Side-chain replacements in a minibinder against a Pseudomonadota hydroxylase

A site made largely of loops poses a mixed chemical problem: a binder has to cover exposed aromatic and aliphatic groups without leaving nearby hydroxyls, charges and backbone atoms short of polar partners. The target here, a hydroxylase from Pseudomonadota or possibly one domain of it, presents such a surface to a helical minibinder of 84 residues. All structures and binding outcomes described here come from computational prediction, and none has been measured.

Target sequence: MSEADILDALHSVDDPEAGMSVVDLGLVYRVSASDNHVKVEMTMTSPACPLGDYLTDAVAEAVRRVSPDAEVEVVLVWDPPWTPERMSPEAQKRFGWTS

Starting binder sequence: SARRVLRRIDRLLRRLDRVVESGSFEAIQRFQRRALRFARRMGIPPEERRAAEAIRRDPGAVYRAAFHLRVLLMRMERKARENQ

A model of the two together, with the target as the first chain:
Amino acid sequence: MSEADILDALHSVDDPEAGMSVVDLGLVYRVSASDNHVKVEMTMTSPACPLGDYLTDAVAEAVRRVSPDAEVEVVLVWDPPWTPERMSPEAQKRFGWTS
Amino acid sequence: SARRVLRRIDRLLRRLDRVVESGSFEAIQRFQRRALRFARRMGIPPEERRAAEAIRRDPGAVYRAAFHLRVLLMRMERKARENQ
Repeated sequence: MSEADILDALHSVDDPEAGMSVVDLGLVYRVSASDNHVKVEMTMTSPACPLGDYLTDAVAEAVRRVSPDAEVEVVLVWDPPWTPERMSPEAQKRFGWTS
Repeated sequence: SARRVLRRIDRLLRRLDRVVESGSFEAIQRFQRRALRFARRMGIPPEERRAAEAIRRDPGAVYRAAFHLRVLLMRMERKARENQ
């Protein structure tokens, strides 16, 4: 299962507060895949957000759905801090982040 | 000066985190009004403020409002940096 296939699966994981996927919000910083191990490095829009466990669990579940035999690790990272420039063009337009 | 504006925005971002921790919809509404007033004074156009203006009371409303207010404050930050 390629890193691109895993990233595509993560489009199914919505941040319920923003109503868009973690990928569209630019929360997924890195996907690393090997034979039987998948690591997702992701962030939140704010360290104060209480959704960390919910979203990391949902991301892990989505990865397991497309790579059922893989050991899945989801890690919250805070550097660099998230900014709206990381959002997809569609999300930026929806939330008024124009260039 | 732009440096003073940036420090003010940084303080607002930290205050927003505390408002979210409180879970108070009334506190988020007060914060919203303050942030929008500042955004208008800075010349943030209406289309860039619209999402932050549409806060409704419902389950989870504080966290949704916080997301939109964070985007607004970061836009204000970008504008202040462009003026340096």

At the start, binder helix 4 supplies most of the interface, running from target Glu17 and Pro50 past Phe95 to Trp97. Binder helix 1 meets target Ser46 and Ala48, and helix 3 reaches target Thr98. Each mutant is made from, and compared with, the current lead, meaning the best design so far. Replacements always refer to the binder.

The mutant Y63H+R75E, with both replacements on helix 4, scores about level with the starting design. Histidine at 63 lies against target Glu17 and Pro50, as tyrosine does. Glutamate at 75 keeps the contact with target Trp97 but loses the arginine's hydrogen bond to the Gly96 backbone, while binder Glu48 gains packing against target Thr98. The two effects may be small or may cancel, and the pair is not carried forward.

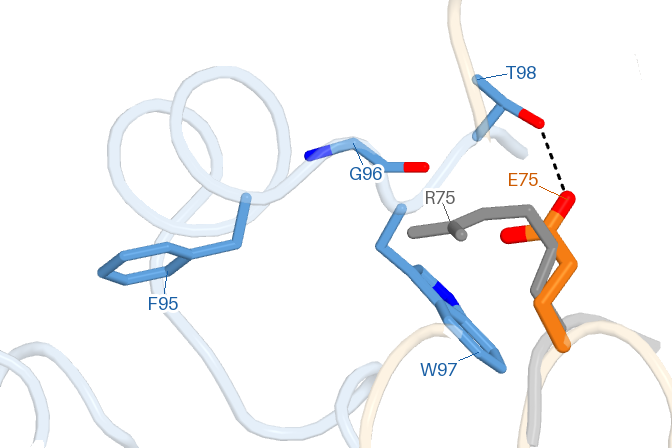
R75E beside target Phe95, Gly96, Trp97 and Thr98, with the old side chain in gray, the new one in orange and target residues in blue. Dashes in these pictures mark polar contacts in a single prediction; a bond that most other predictions lack is treated as absent in the text.

With F67A+R75E, predicted affinity decreases. Binder Phe67, on helix 4, normally sits among target Ala18, Leu25, Thr45 and Phe95, and a methyl group would leave much of that space empty. This is a plausible cause, but the mutant cannot be placed reliably on the target, and position 75 changes too.

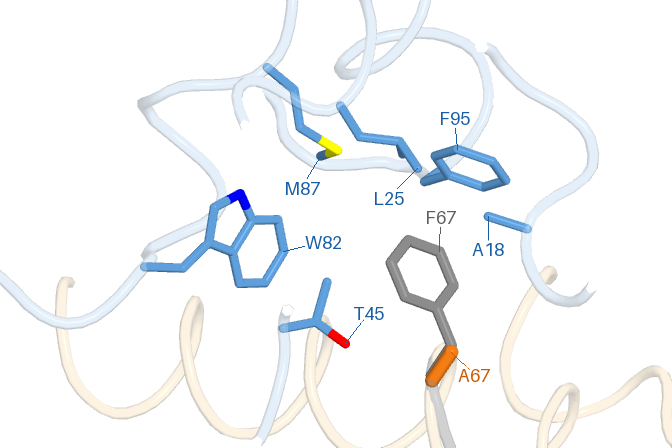
F67A, laid onto the earlier design's pose, among target Ala18, Leu25, Thr45 and Phe95.

Y63T+F67Y is expected to be a weaker binder than the current lead. Threonine removes the ring that rests on target Glu17 and Pro50, and tyrosine brings a hydroxyl to the mostly nonpolar patch around target Leu25 and Phe95. Either could be costly, and no dependable binding geometry emerges to distinguish them.

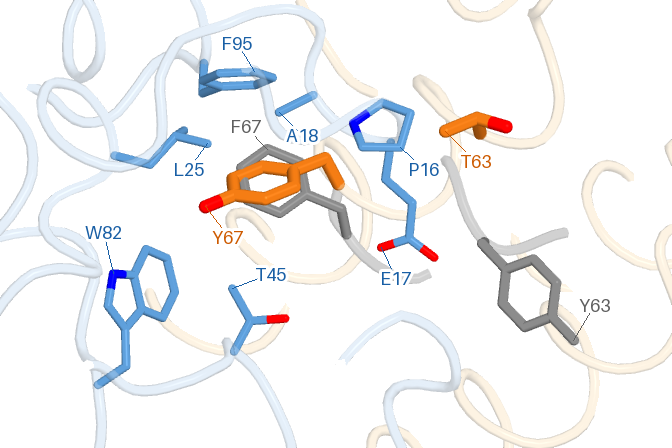
F67Y and Y63T with target Glu17, Ala18, Leu25, Thr45 and Phe95.

The helix 4 pair R70S+R78W scores below the current lead. Binder Arg70 hydrogen-bonds to target Ser46, while binder Arg78 lies along target Trp97 and bonds to the Thr98 backbone. Serine probably lacks the reach of the former and tryptophan the flexibility of the latter, although the mutant's placement is too uncertain to confirm either idea.

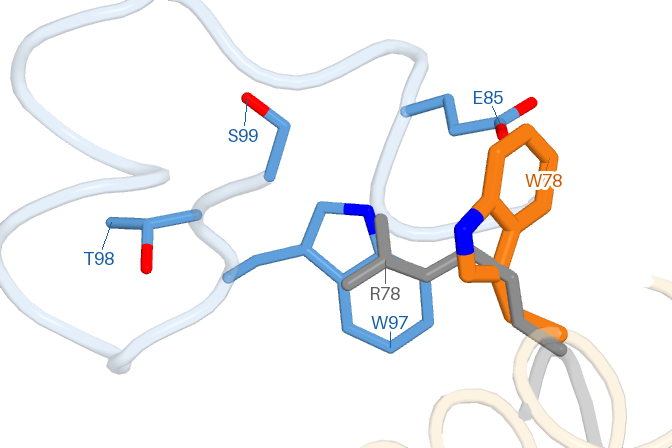
R78W near target Glu85, Trp97, Thr98 and Ser99.

Y63H alone increases predicted affinity and becomes the current lead. The histidine keeps the contact with target Glu17 and here touches Cys49 and Leu51 in place of Pro50, while binder Glu48 gains packing against target Thr98. A smaller, polar ring may suit this partly acidic edge. Comparison with Y63H+R75E also suggests that glutamate at 75 carries a cost that offsets the gain.

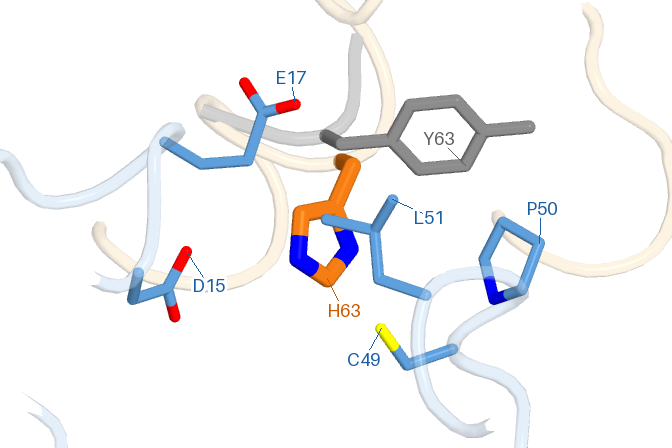
Y63H with target Glu17, Cys49, Pro50 and Leu51.

On helix 1, E21R is expected to hurt. Both glutamate and arginine only graze target Ala48, so the contacts do not explain the response to this charge reversal.

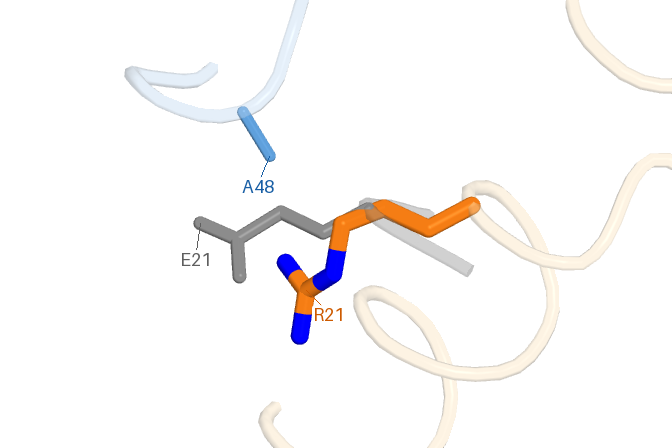
E21R beside target Ala48.

M74F+R75K scores above the current lead, and both helix 4 replacements are kept. Phenylalanine retains the methionine's contacts with target Pro84 and Trp97 and adds Thr83, consistent with a flat ring fitting well against proline and indole surfaces. Arginine at 75 only rests against target Trp97 in the preceding lead, whereas lysine also touches Gly96 and hydrogen-bonds to the backbone of Phe95 and Gly96. Binder Glu48 meanwhile loses its hold on target Thr98. The gain cannot be assigned to either replacement alone.

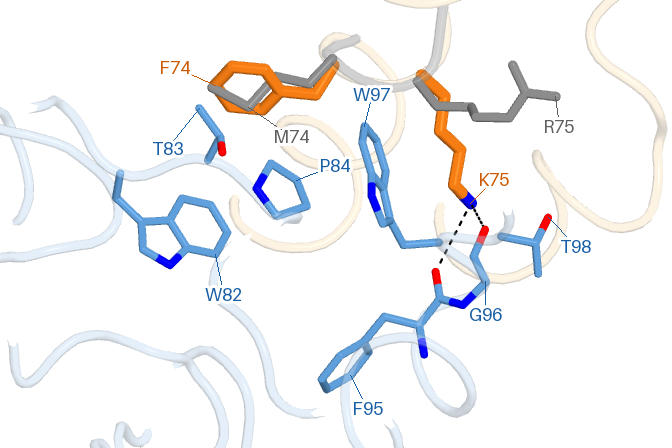
M74F and R75K with target Thr83, Pro84, Phe95, Gly96 and Trp97.

Predicted affinity decreases sharply with K75V+R78Y. In the current lead, binder Lys75 and Arg78 both contact target Trp97 and donate hydrogen bonds to the backbone on either side of it. A valine side chain cannot make such bonds, and tyrosine has a very different shape. Loss of this grip is a likely cause, though the mutant has no well-defined position on the target.

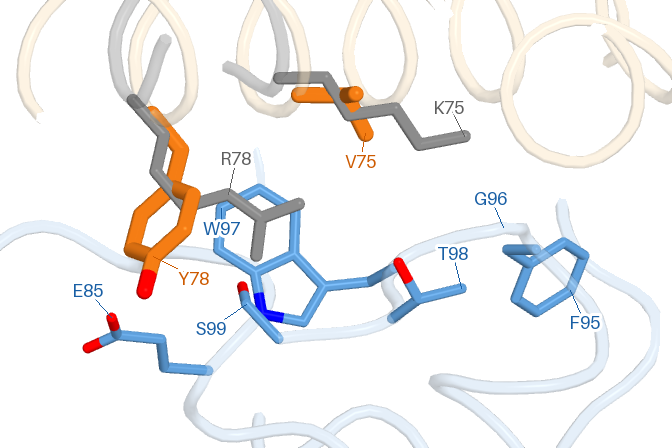
K75V and R78Y alongside target Phe95, Gly96, Trp97 and Thr98.

V71Y scores far below the current lead. The valine, on helix 4, only brushes target Pro84, Phe95 and Trp97, and with tyrosine no credible complex is predicted. Light contact need not imply spare room: the large ring probably crowds the target and keeps the helix from seating.

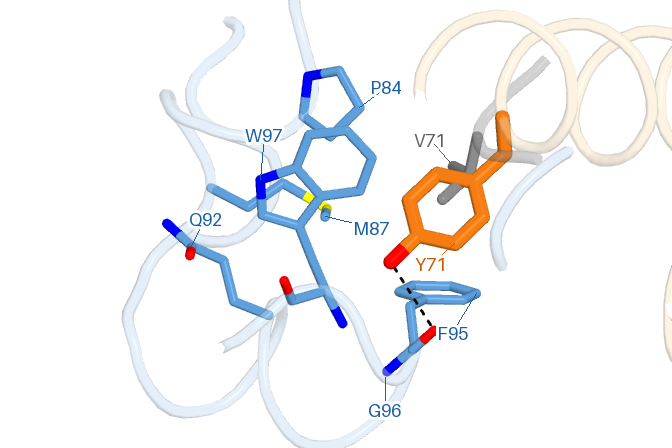
V71Y among target Pro84, Met87, Gln92, Phe95 and Trp97.

R64F, also on helix 4, is expected to give a weaker binder. Old and new side chains both lie against target Glu17, so no lost contact accounts for the result. A positive charge may simply be a better neighbour for that carboxylate than a nonpolar ring.

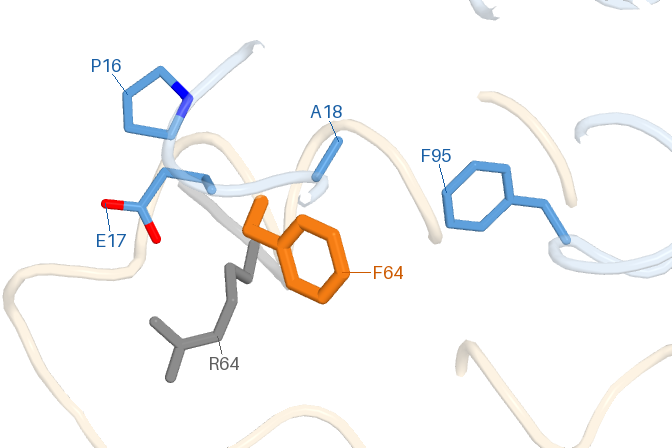
R64F near target Pro16, Glu17, Ala18 and Phe95.

The combination E21R+R64Q is expected to hurt severely. In the current lead, binder Glu21 touches target Ala48 and binder Arg64 touches target Glu17, but the mutant's contacts cannot be assigned with confidence. Removing the positive charge at 64 may again matter, although its share cannot be separated from that of E21R.

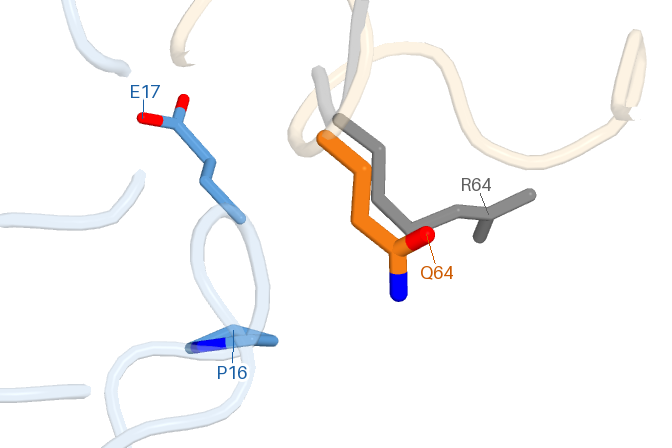
R64Q, laid onto the earlier design's pose, beside target Pro16 and Glu17.

F67H causes a large decrease in predicted affinity. Histidine keeps the contact with target Phe95 and picks up Trp82, but gives up Ala18, Leu25 and Thr45, and binder Arg70 loses its hydrogen bond to target Ser46. New contacts from binder Glu48, Val71 and Phe74, to target Thr98, Phe95 and Trp82 respectively, do not compensate. This single replacement suggests that the patch needs the size and nonpolar character of phenylalanine, in keeping with the alanine and tyrosine double mutants.

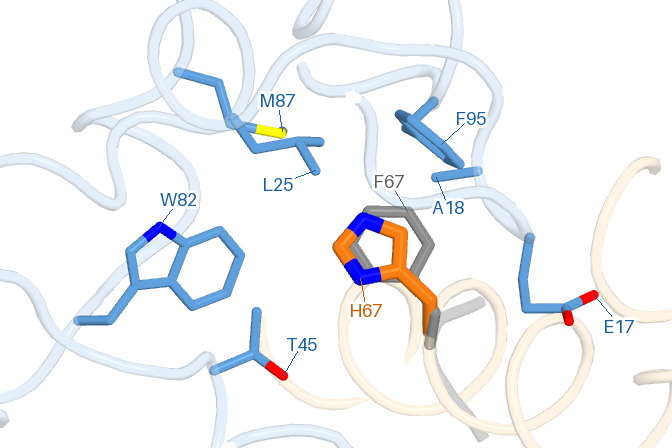
F67H surrounded by target Ala18, Leu25, Thr45, Trp82 and Phe95.

The mutant K75L scores below the current lead. Leucine still meets target Trp97, but the contact with Gly96 and the hydrogen bonds to the target backbone disappear. As with glutamate and valine here, the side chain has no donor, which suggests that nonpolar contact does only part of this position's job.

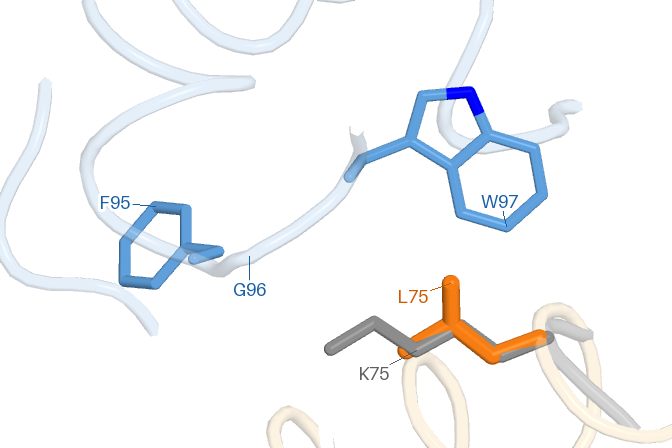
K75L with target Phe95, Gly96 and Trp97.

H63F+R70N is expected to be a much weaker binder. Phenylalanine removes the polarity of the ring at 63, which in the current lead lies against target Glu17 and Pro50. Asparagine may be too short to replace the bond from binder Arg70 to target Ser46. Both explanations are tentative, because the replacements come together and the modelled complex is unreliable.

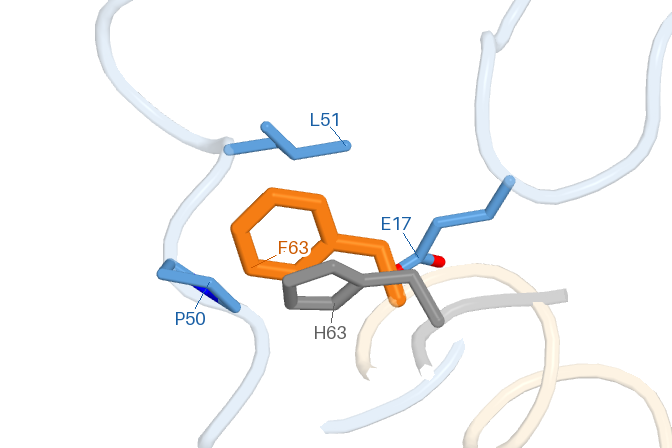
H63F next to target Glu17, Pro50 and Leu51.

With E21R+A51D, predicted affinity increases, and the mutant becomes the current lead. Arginine at 21 touches target Ala48 just as glutamate does. On helix 3, alanine at 51 has no consistent target contact, whereas aspartate forms a salt bridge with target Arg94. That charge pair is a plausible source of the gain, since E21R alone scores below an earlier lead, but A51D is not tested by itself.

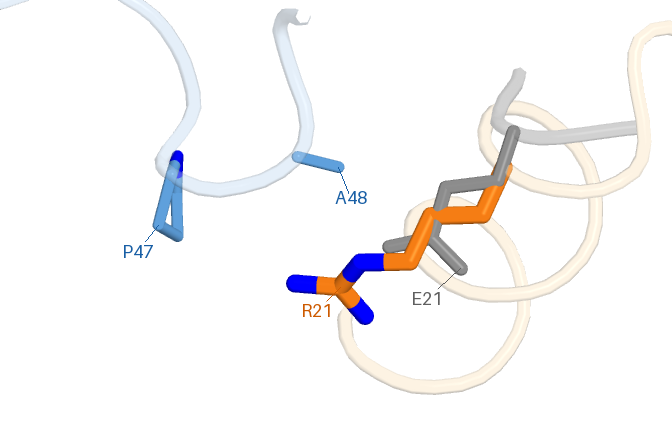
E21R near target Pro47 and Ala48.

V20Q, on helix 1, is expected to help and is carried forward. Glutamine preserves the valine's contact with target Ala48 and adds hydrogen bonds to target Glu17 and Ser46, while binder Asp17 gives up its own bond to that serine. The longer side chain, whose amide can both donate and accept, appears to link two target loops.

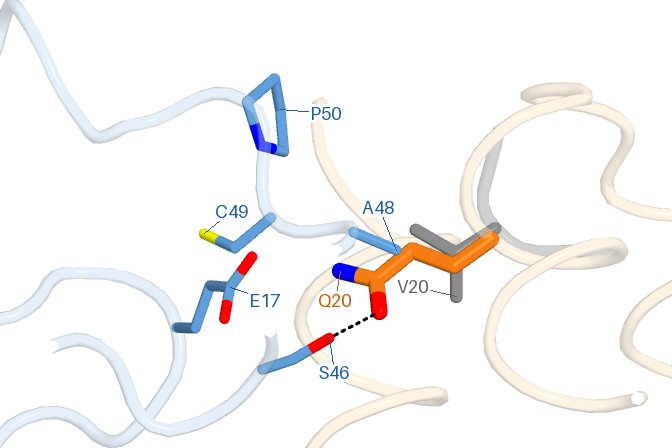
V20Q with target Glu17, Ser46 and Ala48.

The best design overall is V20Q+E21R+A51D+Y63H+M74F+R75K. It scores far above the starting design, and its interface is predicted with confidence.

Final binder sequence: SARRVLRRIDRLLRRLDRVQRSGSFEAIQRFQRRALRFARRMGIPPEERRDAEAIRRDPGAVHRAAFHLRVLLFKMERKARENQ

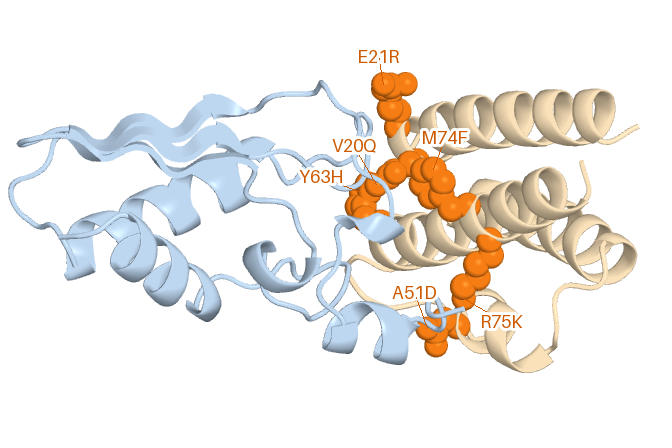
The whole final complex, with the target in pale blue, the binder in pale orange and side chains that differ from the start as orange spheres.

The predictions favor a binder whose helix 4 presents a nonpolar centre with polar side chains around it. At that centre they favor phenylalanine at 67 against target Ala18, Leu25, Thr45 and Phe95, and a compact residue such as valine at 71, with binder His68 also touching target Phe95. Around target Pro84 and Trp97, they favor phenylalanine at 74 paired with lysine at 75, a long donor that reaches the target backbone. Near target Glu17, the preferred binder residues are histidine at 63, arginine at 64 and glutamine at 20, which also bonds to target Ser46.

Binder Arg70 and Arg78 appear worth keeping against target Ser46 and Trp97, although the evidence comes only from double mutants. Aspartate at 51 is favored together with arginine at 21, but its salt bridge is not among the contacts of the final model. The predictions argue against a small or polar residue at 67, a bulky ring at 71, loss of the positive charge at 64, and a side chain at 75 that cannot donate a hydrogen bond.